# Mutating a minibinder against EthR

The target was the HTH-type transcriptional regulator EthR, from Actinomycetes.

Target sequence: MLETRAFTDIGINDVARRAGLSRPSFYFYFPSKAAAVAALLGDMYQNVLRTAPWFDQHSGDPLTQLRSGIEHTATMWRARPRLMAAMLDAVHDDADVKSTWDDWLAEFEVRTAARVRADQAAGAARTDIDVEAMARVLVGVIFHAMEDDVRDLQAGRPPRPQLVTTVYDVWRHSLYQ

Starting binder sequence: MGFFYLIFNVMSPEFWAAYDEIEDEIEKMDPNSPDDPKKLARLLDKLGDHVDKDEVSKNIYIFLAVILIYEFERKARRS

Predicted complex (target, then binder):
């Protein structure tokens, strides 16, 4: 039977040494590949929240903030498409990574619904929608589109010039028309 | 600003050139070859040559090396 746990044997002594960690200290912080990927996914979540003011429920023009957030997300994912693809592969391969990803998506949906409700109260957003169902659909739209874009770049194809505009229009027409 | 943002702004262009070379090599590798795991180990060691000695750069190096190892091992797990 092949050892699927060879992760810790390949080059790990040299990586730990260059990082200033003993091998036992390395395993304490990174007990598995899944743990490392989950940590990076968590940091991505915080970065999206810090750079996408649309999720801030205080104020601001929702359309400007929405477009800005989508632009930033696309720029971030396009900067290192093979790294993003590897993290998404881990979501498909590993139950613990998938659990972390699903938790992040659920929080994203909650924050989306909260912003939409604030904009409804302010008179800016549609009131004839199922907010939770719409949030779930729209979150699915943006992450599917971003993954497809990354997979195209991974395969050597050029980025879609209208990616941001397309995702923005879907969200805008769904929430603010 | 989060750790993911730091990855793109802390590491040198030389680091990213070496990182991209490892990505290219992994695409060519056979995880069942006895030589390819050793080659990956040598490339990960050389990647470390481009890492500044501060804690942030070292932590980024660790995370990225783990991701590269994961990519290599994923090829072995083809179902």
């Amino acid at each position: 039977m092949l050892e699927t746990r060879a992760f810790t044997d390949i080059g790990i002594n040299d990586v730990a040494r260059r990082a200033g960690l003993s091998r036992p200290s390395f395993y304490f912080y990174f007990p598995s590949k899944a743990a490392a990927v989950a940590a990076l996914l968590g940091d991505m979540y915080q970065n999206v929240l810090r750079t996408a003011p649309w999720f801030d429920q205080h104020s601001g023009d929702p359309l400007t903030q929405l477009r800005s957030g989508i632009e930033h997300t696309a720029t971030m994912w396009r900067a290192r498409p093979r790294l993003m693809a590897a993290m998404l592969d881990a979501v498909h391969d590993d139950a613990d990574v998938k659990s972390t990803w699903d938790d992040w998506l659920a929080e994203f949906e909650v924050r989306t619904a909260a912003r939409v409700r604030a904009d409804q109260a302010a008179g800016a957003a549609r009131t004839d929608i199922d907010v939770e169902a719409m949030a779930r659909v729209l979150v699915g739209v943006i992450f599917h589109a971003m993954e497809d874009d990354v997979r195209d770049l991974q395969a050597g194809r050029p980025p879609r010039p209208q990616l941001v505009t397309t995702v923005y229009d879907v969200w805008r027409h769904s929430l603010y028309q | 600003m989060g750790f993911f943002y730091l990855i793109f702004n802390v590491m040198s262009p030389e680091f990213w050139a070496a990182y991209d070379e490892i990505e290219d090599e992994i695409e060519k590798m056979d995880p069942n070859s006895p030589d390819d795991p050793k080659k990956l180990a040598r490339l990960l060691d050389k990647l470390g040559d481009h890492v500044d000695k501060d804690e942030v750069s070292k932590n980024i190096y660790i995370f990225l090396a783990v991701i590269l190892i994961y990519e290599f091992e994923r090829k072995a797990r083809r179902s």

All structures and binding effects described here were predicted by computation, not measured in a laboratory.

## Round 1: p.Phe3Ala, p.Asp20Trp, p.Lys58Tyr

Against the parent sequence, here the starting binder, these mutations likely lost heavily on predicted binding. Binder loop residue Phe3 had packed against target Leu40 and Asp43, Asp20 (helix 2) had paired with target Arg80 and Arg82, and Lys58 (helix 4) had touched target Ala19. The variant could not be placed reliably, leaving its contacts unknown, and was dropped.

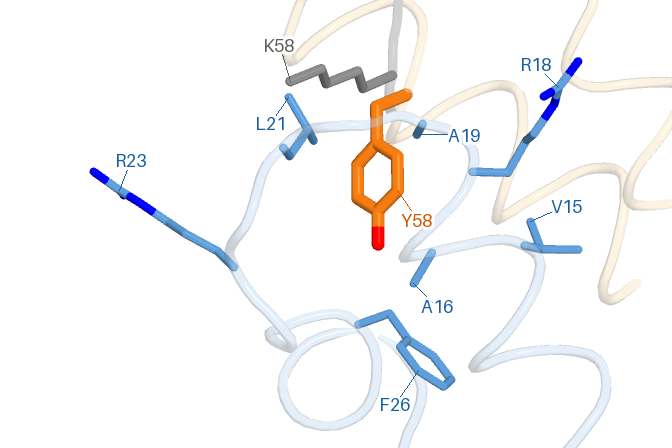
The p.Lys58Tyr site, with the old side chain gray, the new one orange, and target residues including Arg18, Ala19 and Leu21 blue. Each close-up shows one of several predicted models, with close polar atoms joined by dashes; the discussion ignores those that don't recur across predictions.

## Round 2: p.Phe4Glu, p.Ile62Met, p.Glu73Trp

In the prediction, this variant seemed to bind less strongly than the parent sequence, which was retained. Binder loop position 4 kept only target Met76 of four hydrophobic partners, probably a poor setting for a charge. On binder helix 4, Met62 kept only target Phe30, while Trp73 touched target Ile10 but gave up the salt bridge to target Lys33.

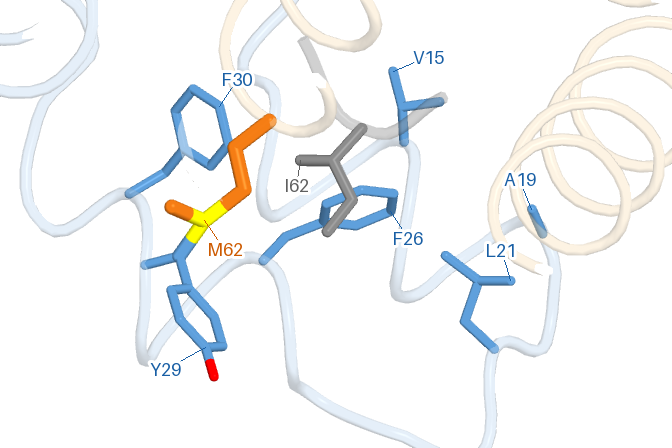
Mutation p.Ile62Met beside target Val15, Ala19, Phe26 and Phe30.

## Round 3: p.Tyr19Gln, p.Lys58Arg, p.Arg77Lys

Benchmarked against the parent sequence, this variant ranked lower for predicted binding and was dropped. Binder position 19 (helix 2) stayed peripheral, and position 58 still touched target Ala19. Binder Lys77 (helix 4) lost the salt bridge to target Asp93, suggesting that arginine's reach mattered as well as its charge.

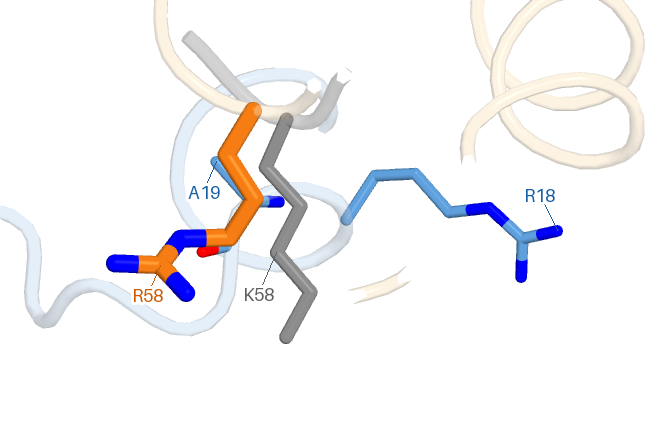
Mutation p.Lys58Arg beside target Arg18 and Ala19.

## Round 4: p.Glu23Asp, p.Gly48Tyr, p.Arg74His

Against the parent sequence, this set likely lost on computed binding and was not kept. Binder Asp23 (helix 2) gained a salt bridge to target Arg82, and Tyr48 (helix 3) lay against target Arg18 and Ala19. However, binder His74 (helix 4), shorter than arginine and mostly neutral, replaced salt bridges to target Asp89 and Asp93 with a hydrogen bond to the latter.

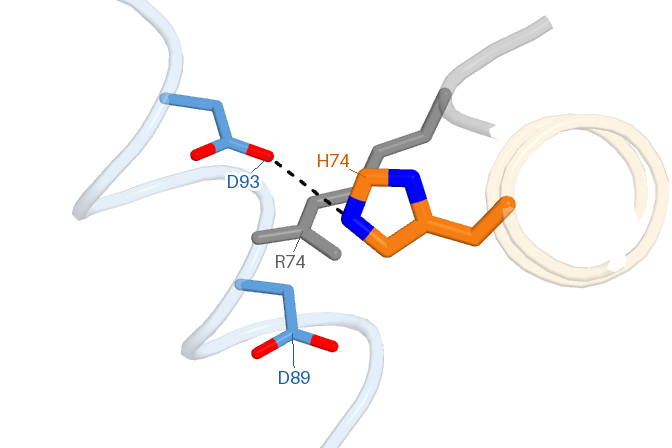
Mutation p.Arg74His beside target Asp89 and Asp93.

## Round 5: p.Leu44Glu, p.Lys58Ala, p.Tyr70Glu

As modelled, this variant appeared to bind more weakly than the parent sequence and was discarded. Binder Glu44 (helix 3) approached target Asp14, inviting repulsion. On binder helix 4, Ala58 still touched target Ala19, but Glu70 lost the tyrosine's packing against target Ala90 and its hydrogen bond to target Asp93.

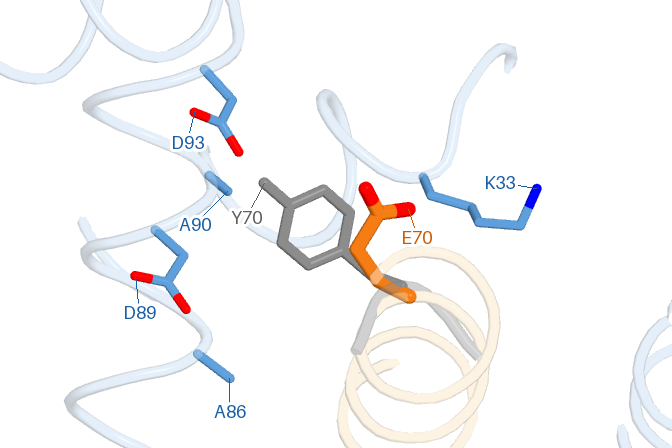
Mutation p.Tyr70Glu beside target Lys33, Ala90 and Asp93.

## Round 6: p.Trp16Tyr, p.Ala41Gln, p.Ile62Thr

This variant ranked below the parent sequence for predicted binding and was set aside. Binder Tyr16 (helix 2) preserved contact with target Arg80, and Gln41 (helix 3) remained marginal. Binder Thr62 traded target Ala19 and Phe30 for Leu21, bringing a hydroxyl into a hydrophobic patch that probably suited it poorly.

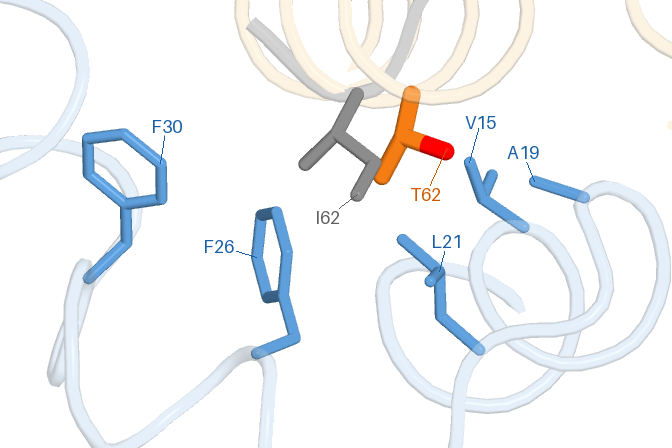
Mutation p.Ile62Thr beside target Val15, Leu21, Phe26 and Phe30.

## Round 7: p.Met1Gln, p.Phe4Met, p.Phe63Tyr

Against the parent sequence, these mutations likely tied on predicted binding and were not adopted. Binder position 1 still only grazed target Arg50. Binder Met4 kept hydrophobic contact with target Leu40 and Met44, and Tyr63 (helix 4) kept a ring against target Phe30 and Ala36. The conserved chemistry may explain the tie.

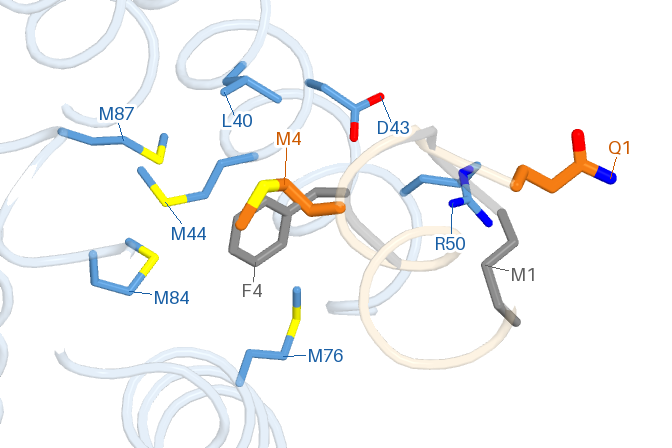
Mutations p.Phe4Met and p.Met1Gln beside target Leu40, Met44 and Arg50.

## Round 8: p.Pro37Gln, p.Ile67Leu, p.Glu71Gln

In the prediction, this variant seemed to bind more strongly than the parent sequence, and replaced it. The pose shifted, and binder Gln37 (helix 3) settled against target Ile10. On binder helix 4, Leu67 exchanged target Leu83 for Val37, Ala86 and Met87, while Gln71 stayed on target Ala86. Broader nonpolar packing may have helped, although no mutation was tested alone.

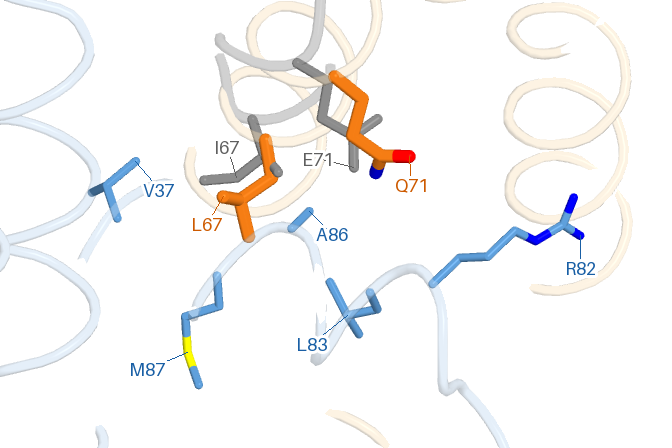
Mutations p.Ile67Leu and p.Glu71Gln beside target Val37, Leu83, Ala86 and Met87.

## Round 9: p.Phe4Gln, p.Asp24Ala, p.Tyr61Arg

Benchmarked against the new parent sequence, this variant ranked far lower for computed binding and was dropped. Binder Phe4 had engaged target Trp77, Met84 and Met87, whereas polar Gln4 reached only target Met76. Binder Ala24 (helix 2) lost the salt bridge to target Arg82. Binder Arg61 (helix 4) left target Val15 and Arg18 for Ala19, perhaps through charge repulsion.

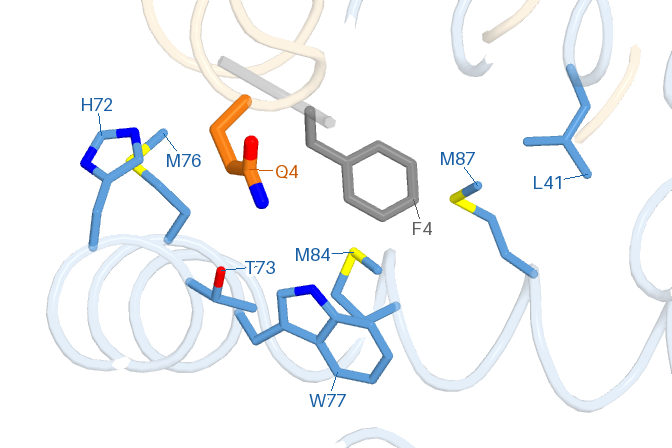
Mutation p.Phe4Gln beside target Met76, Trp77, Met84 and Met87.

## Round 10: p.Asn59Ile, p.Ile62Val, p.Leu67Ile

Against the parent sequence, these helix 4 mutations likely won on predicted binding and were carried forward. In a shifted pose, binder Ile59 met target Leu21, Ser25 and Tyr29, where asparagine had touched target Leu40. Binder Val62, smaller but still nonpolar, moved from target Ala19, Phe26 and Leu40 to Ala16 and Phe30. Binder position 67 reverted to isoleucine against target Leu40, Leu83 and Met87, so leucine was apparently dispensable.

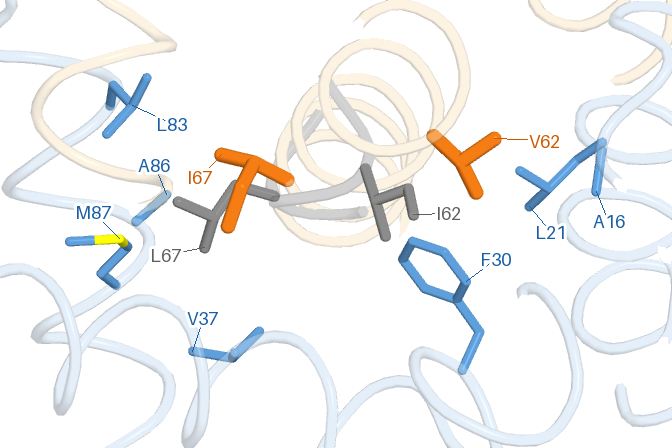
Mutations p.Ile62Val and p.Leu67Ile beside target Ala16, Phe30, Leu83 and Met87.

## Round 11: p.Asp45Phe, p.Phe63Arg, p.Tyr70Met

As modelled, this variant appeared to bind more tightly than the parent sequence and took its place. The pose moved again. Binder Phe45 (helix 3) gave up a salt bridge to target Arg18 but packed against it and target Asp14. Binder Arg63 kept most of the ring's nonpolar partners and paired with target Asp43. Binder Met70 lost the hydrogen bond to target Asp93 but lay against target Val37 and Ala90, plausibly a good hydrophobic match.

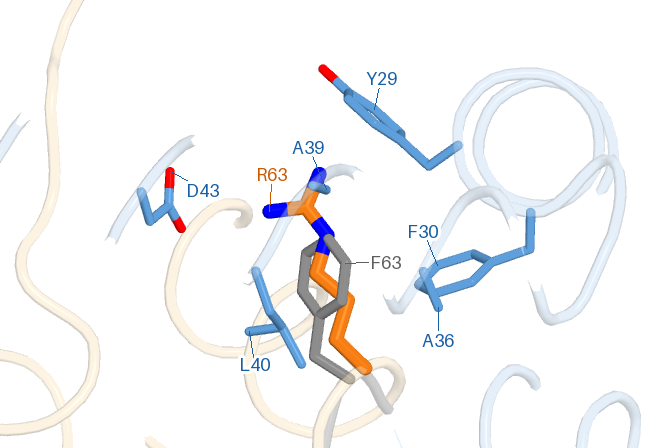
Mutation p.Phe63Arg beside target Phe30, Ala36, Leu40 and Asp43.

## Round 12: p.Lys58Leu, p.Ile59Tyr, p.Tyr61Glu

This variant ranked far below the parent sequence for predicted binding and was discarded. Binder Leu58 lost target Leu21, while Tyr59 kept target Tyr29 and added Phe30. Binder Glu61 made no lasting contact where tyrosine had covered target Val15 and Ala19. As in round 9, replacing that ring with a charge may have been costly.

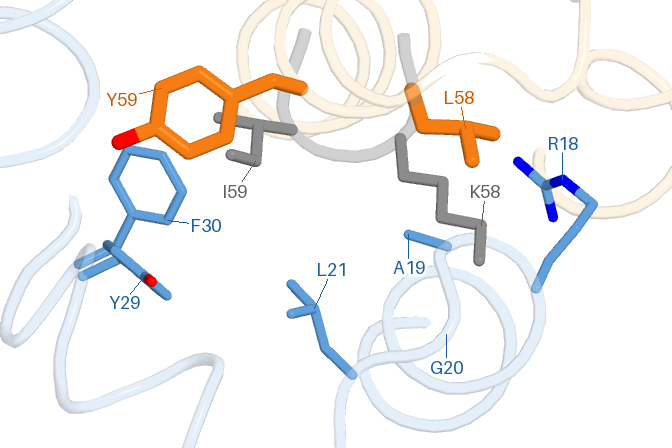
Mutations p.Lys58Leu and p.Ile59Tyr beside target Ala19, Leu21, Tyr29 and Phe30.

## Round 13: p.Tyr5Asp, p.Phe45His, p.Ile59Phe

Against the parent sequence, this set likely lost on computed binding and was not kept. Binder loop position 5 stayed marginal, and Phe59 added target Leu21. Binder His45 held target Arg18 but lost target Asp14, perhaps because its ring was smaller. Binder Glu55 also lost its hydrogen bond to target Ser25, as it had in round 12.

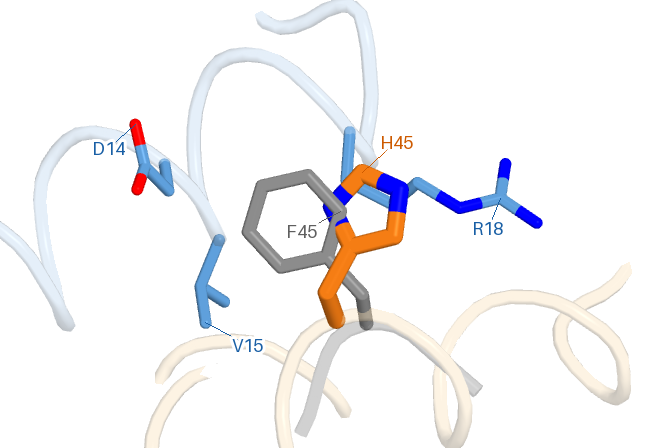
Mutation p.Phe45His beside target Asp14, Val15 and Arg18.

## Round 14: p.Leu6Gln, p.Ala65Val, p.Ile67Val

In the prediction, this variant seemed to bind about as strongly as the parent sequence, which was retained. Binder Gln6 (helix 1) let go of target Asn47. On binder helix 4, Val65 still touched target Val15, and Val67 kept target Leu83 while losing Leu40. These modest nonpolar exchanges appeared tolerable.

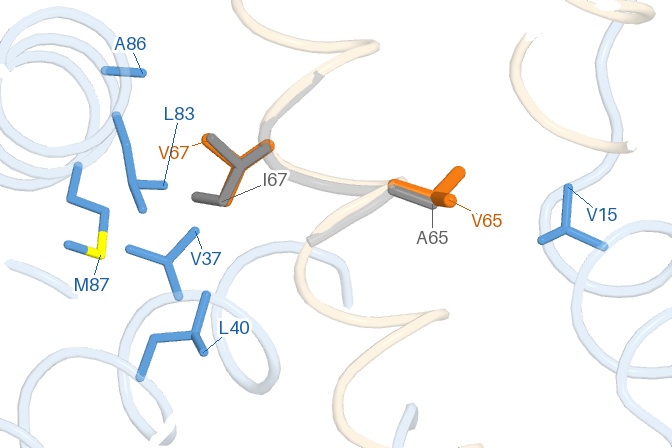
Mutations p.Ile67Val and p.Ala65Val beside target Val15, Leu40 and Leu83.

## Round 15: p.Ile7Leu, p.Phe8Tyr, p.Gly48Glu

Benchmarked against the parent sequence, this variant ranked lower for predicted binding and was dropped. On binder helix 1, Leu7 loosened contact with target Leu40, and Tyr8 kept target Arg80 but lost Met76. Binder Glu48 gained a salt bridge to target Arg18, while binder Phe45 lost its backbone hydrogen bond there. The added charge pair apparently failed to offset the losses.

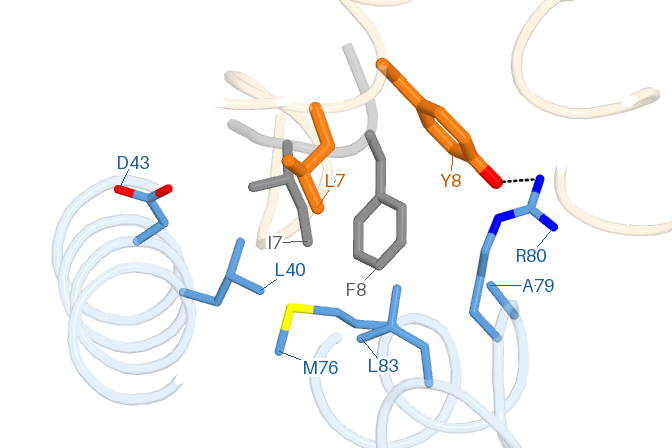
Mutations p.Phe8Tyr and p.Ile7Leu beside target Leu40, Met76 and Arg80.

## Round 16: p.Ala41Leu, p.Ile69Phe

Against the parent sequence, this pair likely won on predicted binding and was adopted. Binder Leu41 reached target Gly11 and Asp14, where alanine had made no stable contact. Binder Phe69 (helix 4) kept target Thr8 and Ile12 and added Phe7, Gly11 and Val15. Both larger side chains plausibly filled space beside the target's glycine. Binder loop residues Pro31 and Asn32 also gained hydrogen bonds to target Thr4.

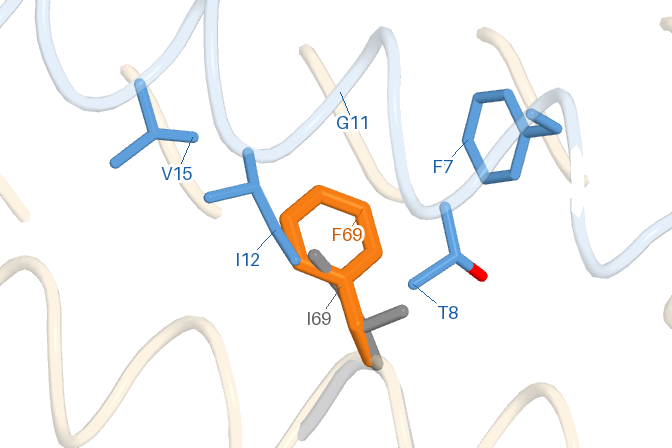
Mutation p.Ile69Phe beside target Phe7, Thr8, Gly11, Ile12 and Val15.

## Round 17: p.Glu23Asp, p.Leu64Met, p.Ala65Glu

As modelled, this variant appeared to bind far less strongly than the parent sequence and was discarded. The shorter binder Asp23 kept its salt bridge to target Arg82 but lost packing there and a hydrogen bond to the backbone of target Leu83. Binder Met64 (helix 4) added target Leu83 to Leu40. Binder Glu65 pressed a charge against target Val15, probably unfavorable where valine had been tolerated.

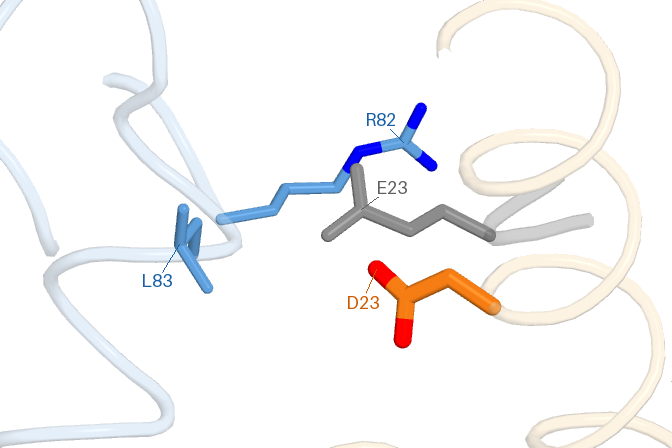
Mutation p.Glu23Asp beside target Arg82 and Leu83.

## Round 18: p.Phe8Leu, p.Phe69Trp

This variant ranked below the parent sequence for computed binding and was not kept. Binder Leu8 still touched target Arg80, but Trp69 retained only target Phe7. The hydrogen bonds to target Thr4 and binder Leu41's contact with target Gly11 also disappeared, suggesting that tryptophan was too bulky for this site.

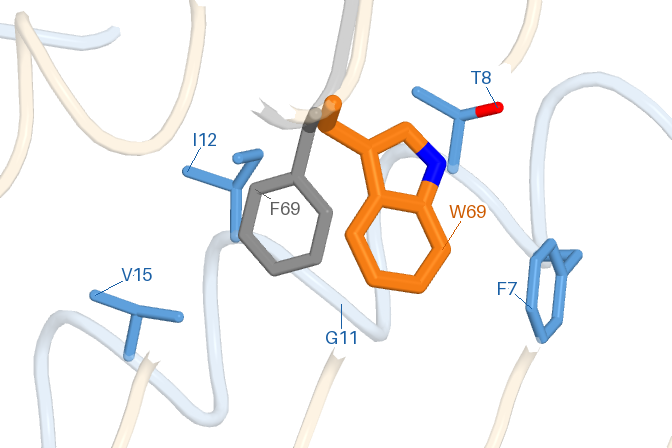
Mutation p.Phe69Trp beside target Phe7, Gly11 and Ile12.

## The resulting design

The round 16 variant was best overall, ranking far above the start for predicted binding. It carried p.Pro37Gln, p.Ala41Leu, p.Asp45Phe, p.Asn59Ile, p.Ile62Val, p.Phe63Arg, p.Ile69Phe, p.Tyr70Met and p.Glu71Gln.

Final binder sequence: MGFFYLIFNVMSPEFWAAYDEIEDEIEKMDPNSPDDQKKLLRLLFKLGDHVDKDEVSKIIYVRLAVILFMQFERKARRS

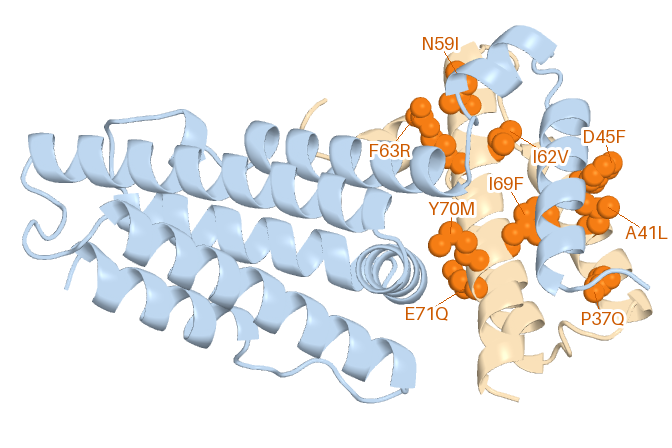
The final complex, with the target pale blue, the binder pale orange, and side chains that differ from the start as orange spheres.

## What the predictions favored

The predictions favored nonpolar packing from binder helices 3 and 4, although individual contributions were inferred from combined mutations. Binder Leu41, Phe45, Tyr61 and Phe69 covered the target from Phe7 to Ala19. Aliphatic side chains at binder positions 59, 62 and 67, together with Met70, met target Tyr29, Phe30, Val37, Leu40 and Leu83. Binder Arg63 also supplied packing, though its salt bridge was absent from the final model.

Complementary charges flanked this surface. Binder Asp20, Glu23 and Asp24 faced target Arg80 and Arg82, binder Asp49 and Glu73 paired with target Arg18 and Lys33, and binder Arg74 and Arg77 faced target Asp89 and Asp93.

The predictions disfavored variants with charges at binder positions 44, 61 or 65, polar side chains at 4 or 62, shorter ones at 23, 24, 74 or 77, or tryptophan at 69.